Researcher: The target is a LytTR family DNA-binding domain-containing protein from Telluribacter: MHLYPSVSTPKVPSVHVGAHTHVNPNTIVRMVALRNYTQLFFTDRKSFIVSRTLKYLEETLQPYGNFVRINRHESVNELYVKKCLKSGVVILRDESRIVPSRRRAKKTFEYFNGVQRLY

The starting nanobody, numbered sequentially rather than by an antibody scheme: EVQLVESGGGLVQPGGSLRLSCTASGMPYKGLKMGWYRQAPGNQRELAATIGNRRRPYYADSVKGRFTISRDKNTVYLQMNSLKPEDTAVYYCHLVAIQDGLKFREYWGQGTQVTVSS

Modeller: Every structure and outcome here is a computed prediction, not a laboratory measurement.

Researcher: What happens with G101Q and L102V in the binder's CDR3?

Modeller: Predicted affinity decreases. L102 lies against target V29, T43, Y80, R93 and D94, whereas valine keeps only R93. Q101 merely grazes the target, and the pose shifts. The shorter side chain at 102 may fill that patch poorly, but either replacement could be responsible.

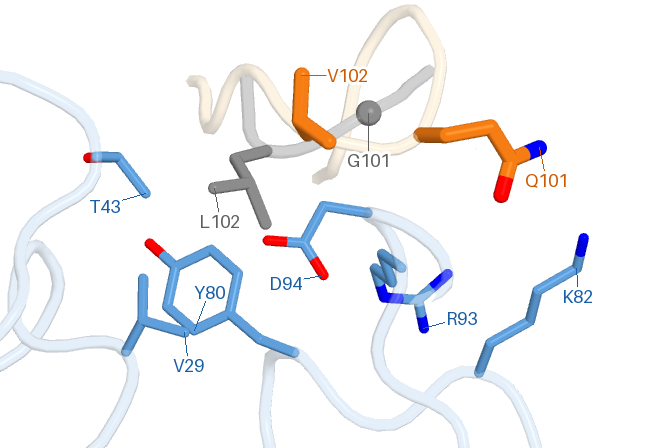
G101Q and L102V near target V29, Y80 and R93, with old side chains gray, new ones orange and target residues blue. Only one of the repeated predictions is pictured each time, with dashes for its possible hydrogen bonds; only those that persist from model to model count as bonds in the text.

Researcher: And G101S alone?

Modeller: Predicted binding is essentially unchanged. Glycine brushes target R93, and serine brushes R93 and D94, adding no firm contact. The starting design remains the current lead.

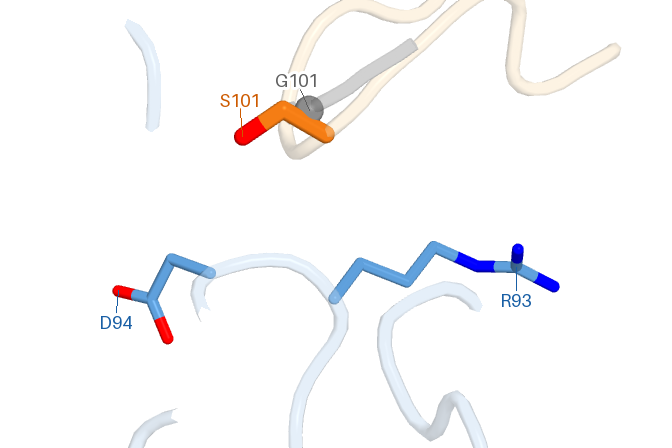
G101S beside target R93 and D94.

Researcher: What about K33V in CDR1, with R54V and Y58H in CDR2?

Modeller: Together they are predicted to impair binding. Binder K33 loses hydrogen bonds to target N26 and the Y64 backbone, R54 loses its salt bridge to E78 and hydrogen bond to the F112 backbone, and H58 touches N66 without tyrosine's hydrogen bond. The valines rest against L79 and F112 in a shifted pose, but their nonpolar contacts probably cannot replace those polar links.

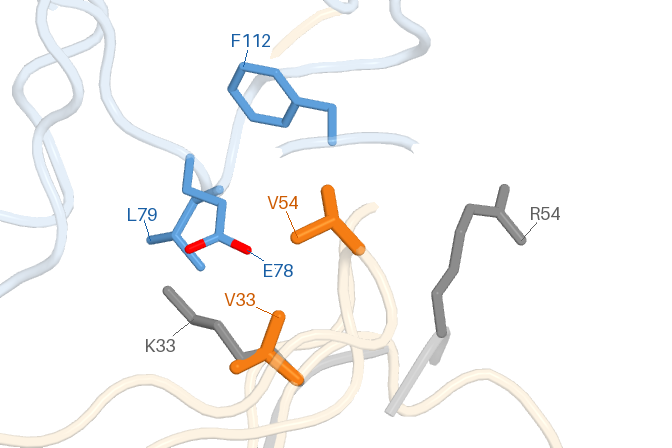
R54V and K33V near target E78, L79 and F112, with the old binder laid onto the new pose.

Researcher: Suppose the binder takes Y58N and L102T.

Modeller: That candidate is about level in predicted affinity. N58 keeps the hydrogen bond to target N66 and adds one to Q62, while T102 has no lasting contact. A benefit at 58 may offset a cost at 102.

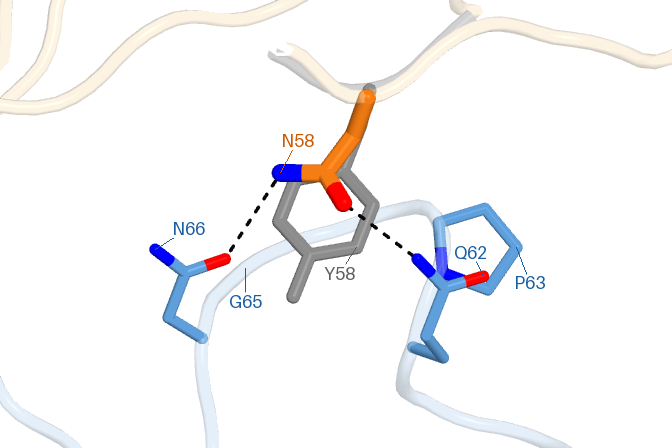
Y58N among target Q62, P63, G65 and N66.

Researcher: How do T50L in CDR2 and G101A and E106Y in CDR3 fare?

Modeller: They bring a large predicted loss, with no reliable pose to inspect. Binder T50 and G101 only skim the target, but E106 hydrogen-bonds to target N24 and N26. Removing its carboxylate is a plausible cause, though not isolated here.

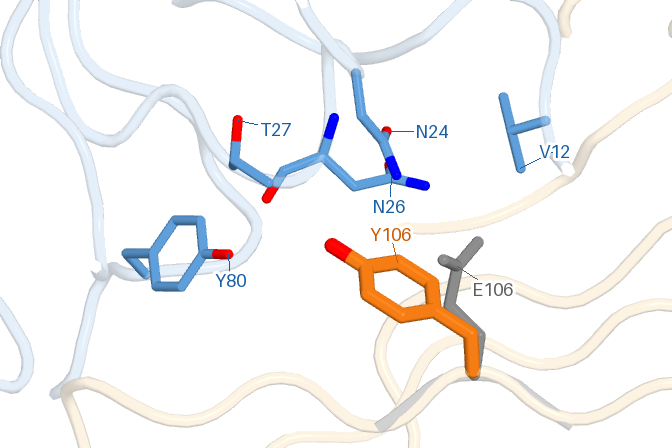
E106Y near target N24 and N26, with the variant laid onto the earlier design's pose.

Researcher: And E106R by itself?

Modeller: It is predicted to destabilize the complex severely, again leaving the binding pose uncertain. Glutamate can accept hydrogen bonds from the amides of target N24 and N26, whereas arginine is a longer, positively charged donor. This site appears to favor a compact acceptor.

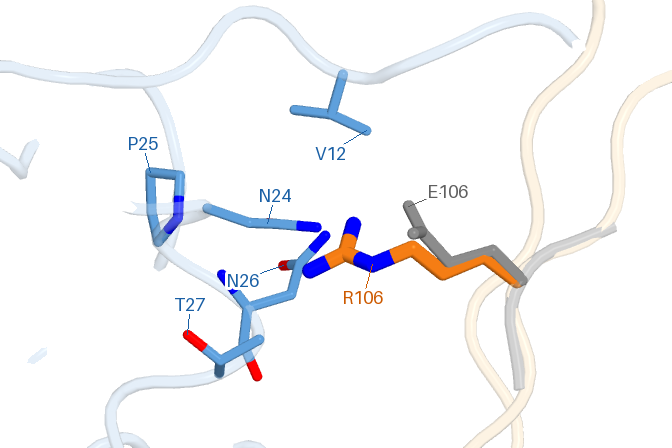
E106R near target N24 and N26, with the variant laid onto the earlier design's pose.

Researcher: What do R56I and Y58Q do in CDR2?

Modeller: They make little difference to predicted binding. I56 still touches target Y111 but cannot hydrogen-bond to it as arginine does. Q58 hydrogen-bonds to target Q62 instead of N66. Neither is kept.

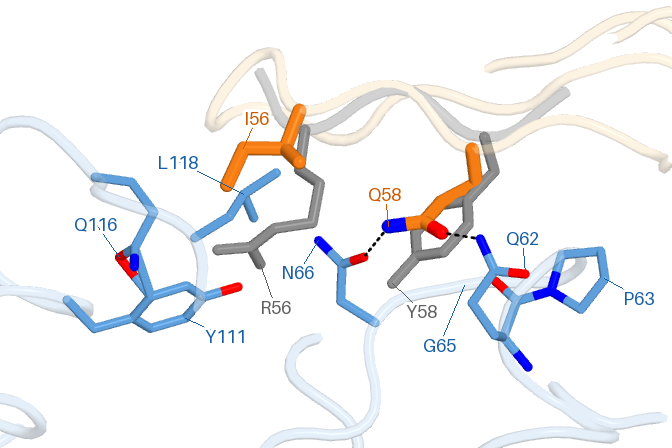
R56I and Y58Q near target Q62, N66 and Y111.

Researcher: What about I98P and G101P in CDR3?

Modeller: This pair is predicted to improve binding and becomes the current lead. P98 retains isoleucine's contacts with target L79 and R93, though not Y80, and P101 meets D94. The pose shifts, giving binder D100 a salt bridge to target R93 but costing E106 its bond to N26. Prolines restrict the backbone and may preorganize the loop, though neither can be credited alone.

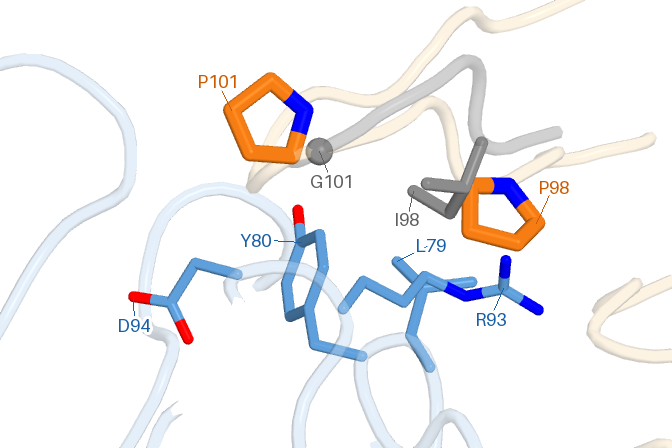
I98P and G101P beside target L79, Y80, R93 and D94.

Researcher: Does R105Y in the same loop change anything?

Modeller: Predicted affinity holds steady. Neither side chain makes sustained contact with the target, so the replacement is left out.

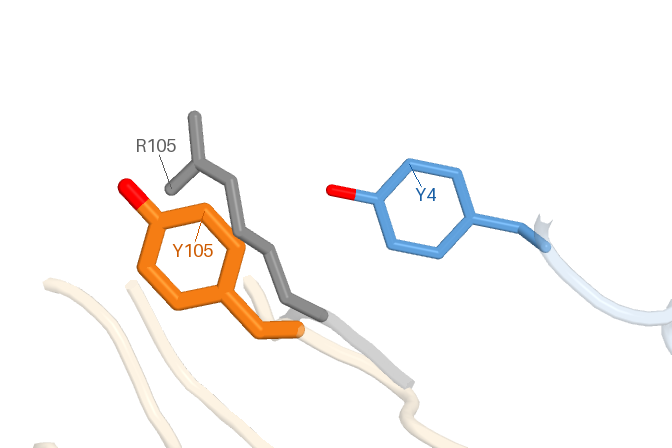
R105Y shown with target Y4.

Researcher: And T50V in CDR2?

Modeller: There is no appreciable predicted change. Threonine and valine are similar in shape, and both only graze target P63. The binder keeps T50.

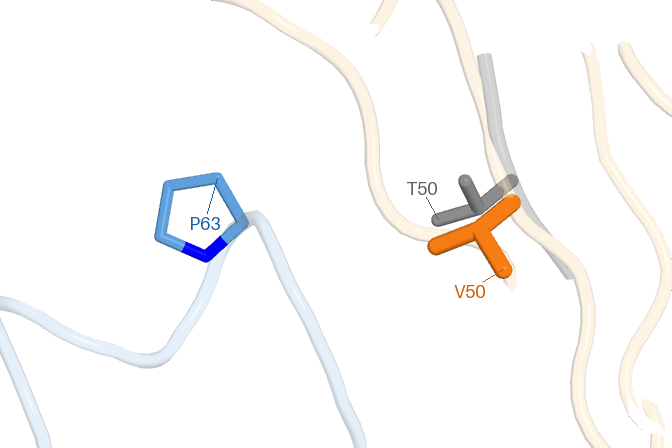
T50V beside target P63.

Researcher: What does Y58N do alone on the current lead?

Modeller: It gives a predicted gain and is carried forward. Tyrosine here simply rests against target Q62 and P63; asparagine keeps those contacts and hydrogen-bonds to Q62 and N66. Its short amide, both donor and acceptor, seems well matched to these polar neighbors. Binder E106 also regains its bond to target N26.

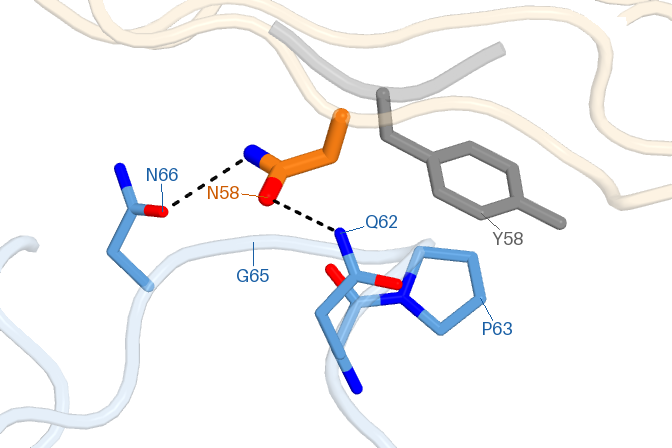
Y58N with target Q62, P63, G65 and N66.

Researcher: How about L32V in CDR1, N53S in CDR2 and P101G in CDR3?

Modeller: Predicted affinity increases, making this candidate the current lead. Position 32 stays clear of the target, and S53 just reaches target E78. The restored G101 trades proline's contact with target D94 for a backbone-to-backbone hydrogen bond with R93, although binder D100 loses its salt bridge. Glycine's flexibility and backbone NH, which proline lacks, could help, but the replacements are not separated.

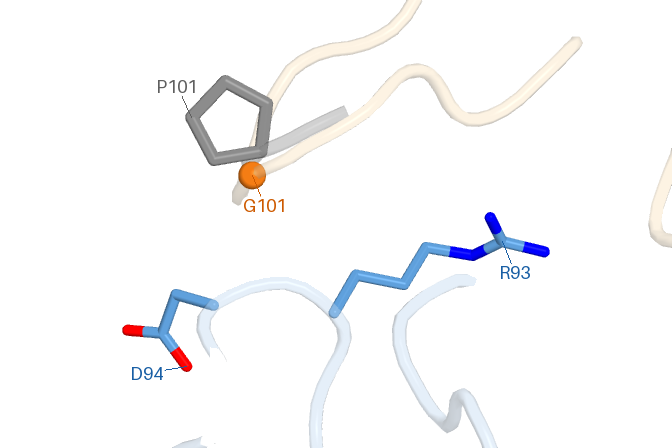
P101G beside target R93 and D94.

Researcher: What if R55E reverses a charge in CDR2?

Modeller: Predicted binding stays much the same. Neither residue engages the target consistently in this pose, which probably explains the tolerance. R55 stays.

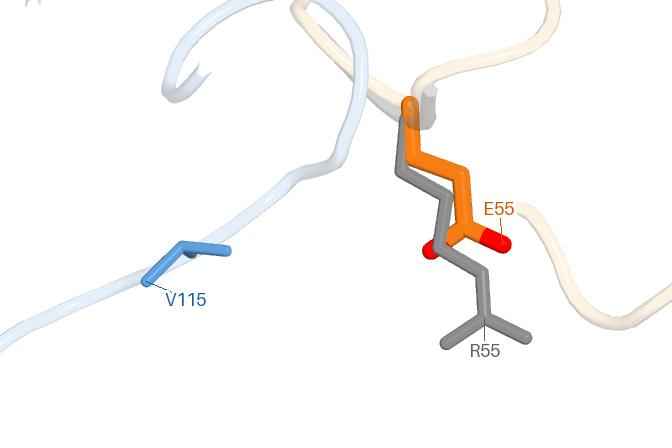
R55E shown with target V115.

Researcher: And P28A in CDR1 with L102W in CDR3?

Modeller: The result is a predicted loss. Position 28 has no stable contact either way. Tryptophan keeps leucine's contacts with target V29, Y80 and D94 and adds T43 and L92, but binder G101 loses its backbone bond and F104 loses T43 and Y80. The bulky ring may displace its neighbors, although P28A could also contribute.

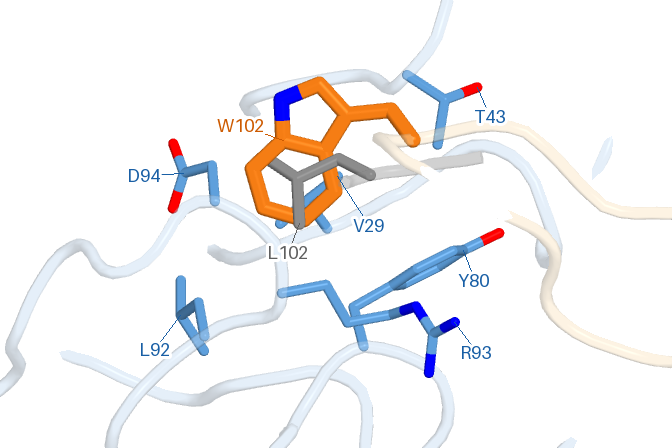
L102W among target V29, T43, Y80, L92, R93 and D94.

Researcher: What follows from F104Q in CDR3?

Modeller: The predicted effect is roughly neutral, so F104 stays. Phenylalanine touches target N26, T27, T43 and Y80, while glutamine keeps only Y80. Other contacts come and go, and they do not clearly explain why this is tolerated.

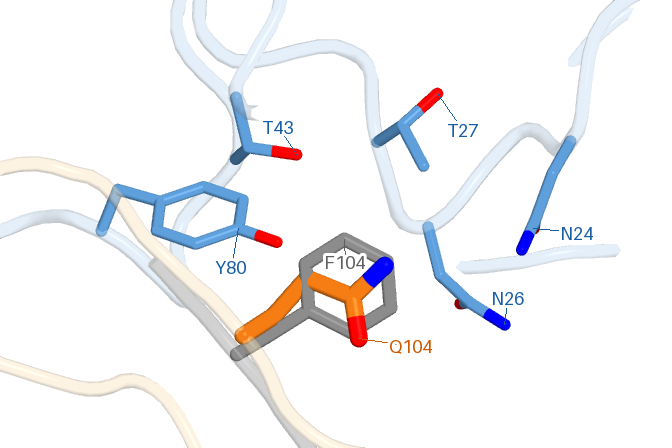
F104Q near target N26, T27, T43 and Y80.

Researcher: What about G52T in CDR2 with P98I in CDR3?

Modeller: They are predicted to destabilize the complex. Where glycine grazes target N66, T52 hydrogen-bonds to E78, and I98 exchanges proline's contact with target L79 for Y80. The pose shifts, and binder T50 loses its hold on target P63 and Y64. Added bulk at 52 or a looser CDR3 could be the cause.

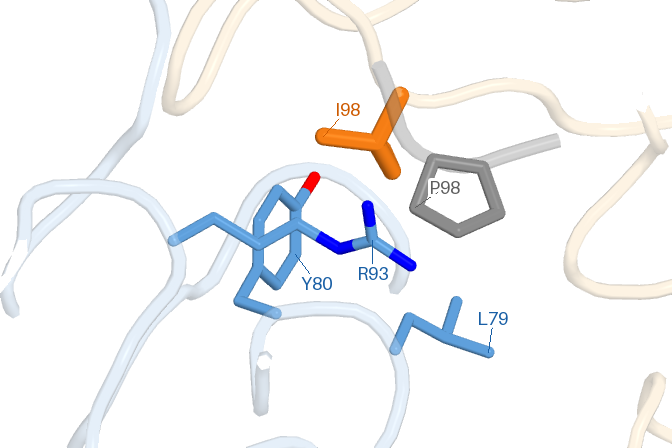
P98I beside target L79, Y80 and R93.

Researcher: Which design is best overall?

Modeller: The one carrying L32V, N53S, Y58N and I98P, with glycine back at 101. It has a confidently modelled interface and a large predicted gain over the start: EVQLVESGGGLVQPGGSLRLSCTASGMPYKGVKMGWYRQAPGNQRELAATIGSRRRPNYADSVKGRFTISRDKNTVYLQMNSLKPEDTAVYYCHLVAPQDGLKFREYWGQGTQVTVSS

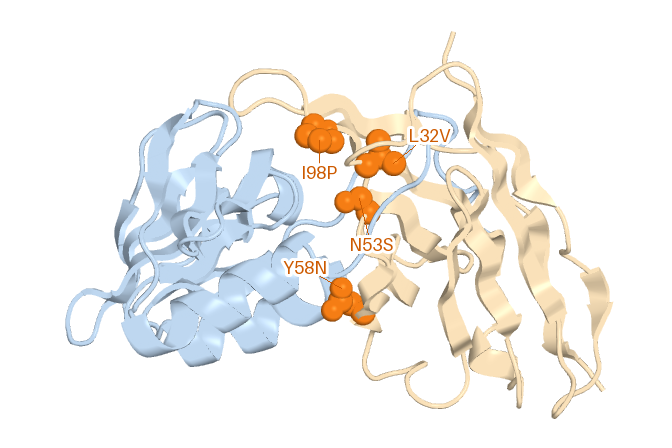
The whole final complex, target pale blue and binder pale orange, with side chains that differ from the start as orange spheres.

Researcher: What does this target want from a binder?

Modeller: The predictions favor well-placed polar partners: glutamate at binder 106 for target N24 and N26, and asparagine at 58 for Q62 and N66. They also favor keeping the long, basic K33, which bonds to target N26 and the Y64 backbone, and R54, which reaches E78, Y111 and F112, though these are only replaced together.

In CDR3, the preferred combination is proline at 98 against target L79 and R93, glycine at 101 bonding to the R93 backbone, and a medium-sized hydrophobic leucine at 102 against V29 and Y80. Binder framework residues Y37, R45 and W108 cover target P10, V12 and P13, but their importance is untested. Binder positions 55, 104 and 105 tolerate the replacements tried.

The predictions argue most strongly against arginine at 106, and more tentatively against tyrosine there, valine at 33 and 54, and valine or tryptophan at 102. An added contact is a poor bargain when the surrounding ones are lost.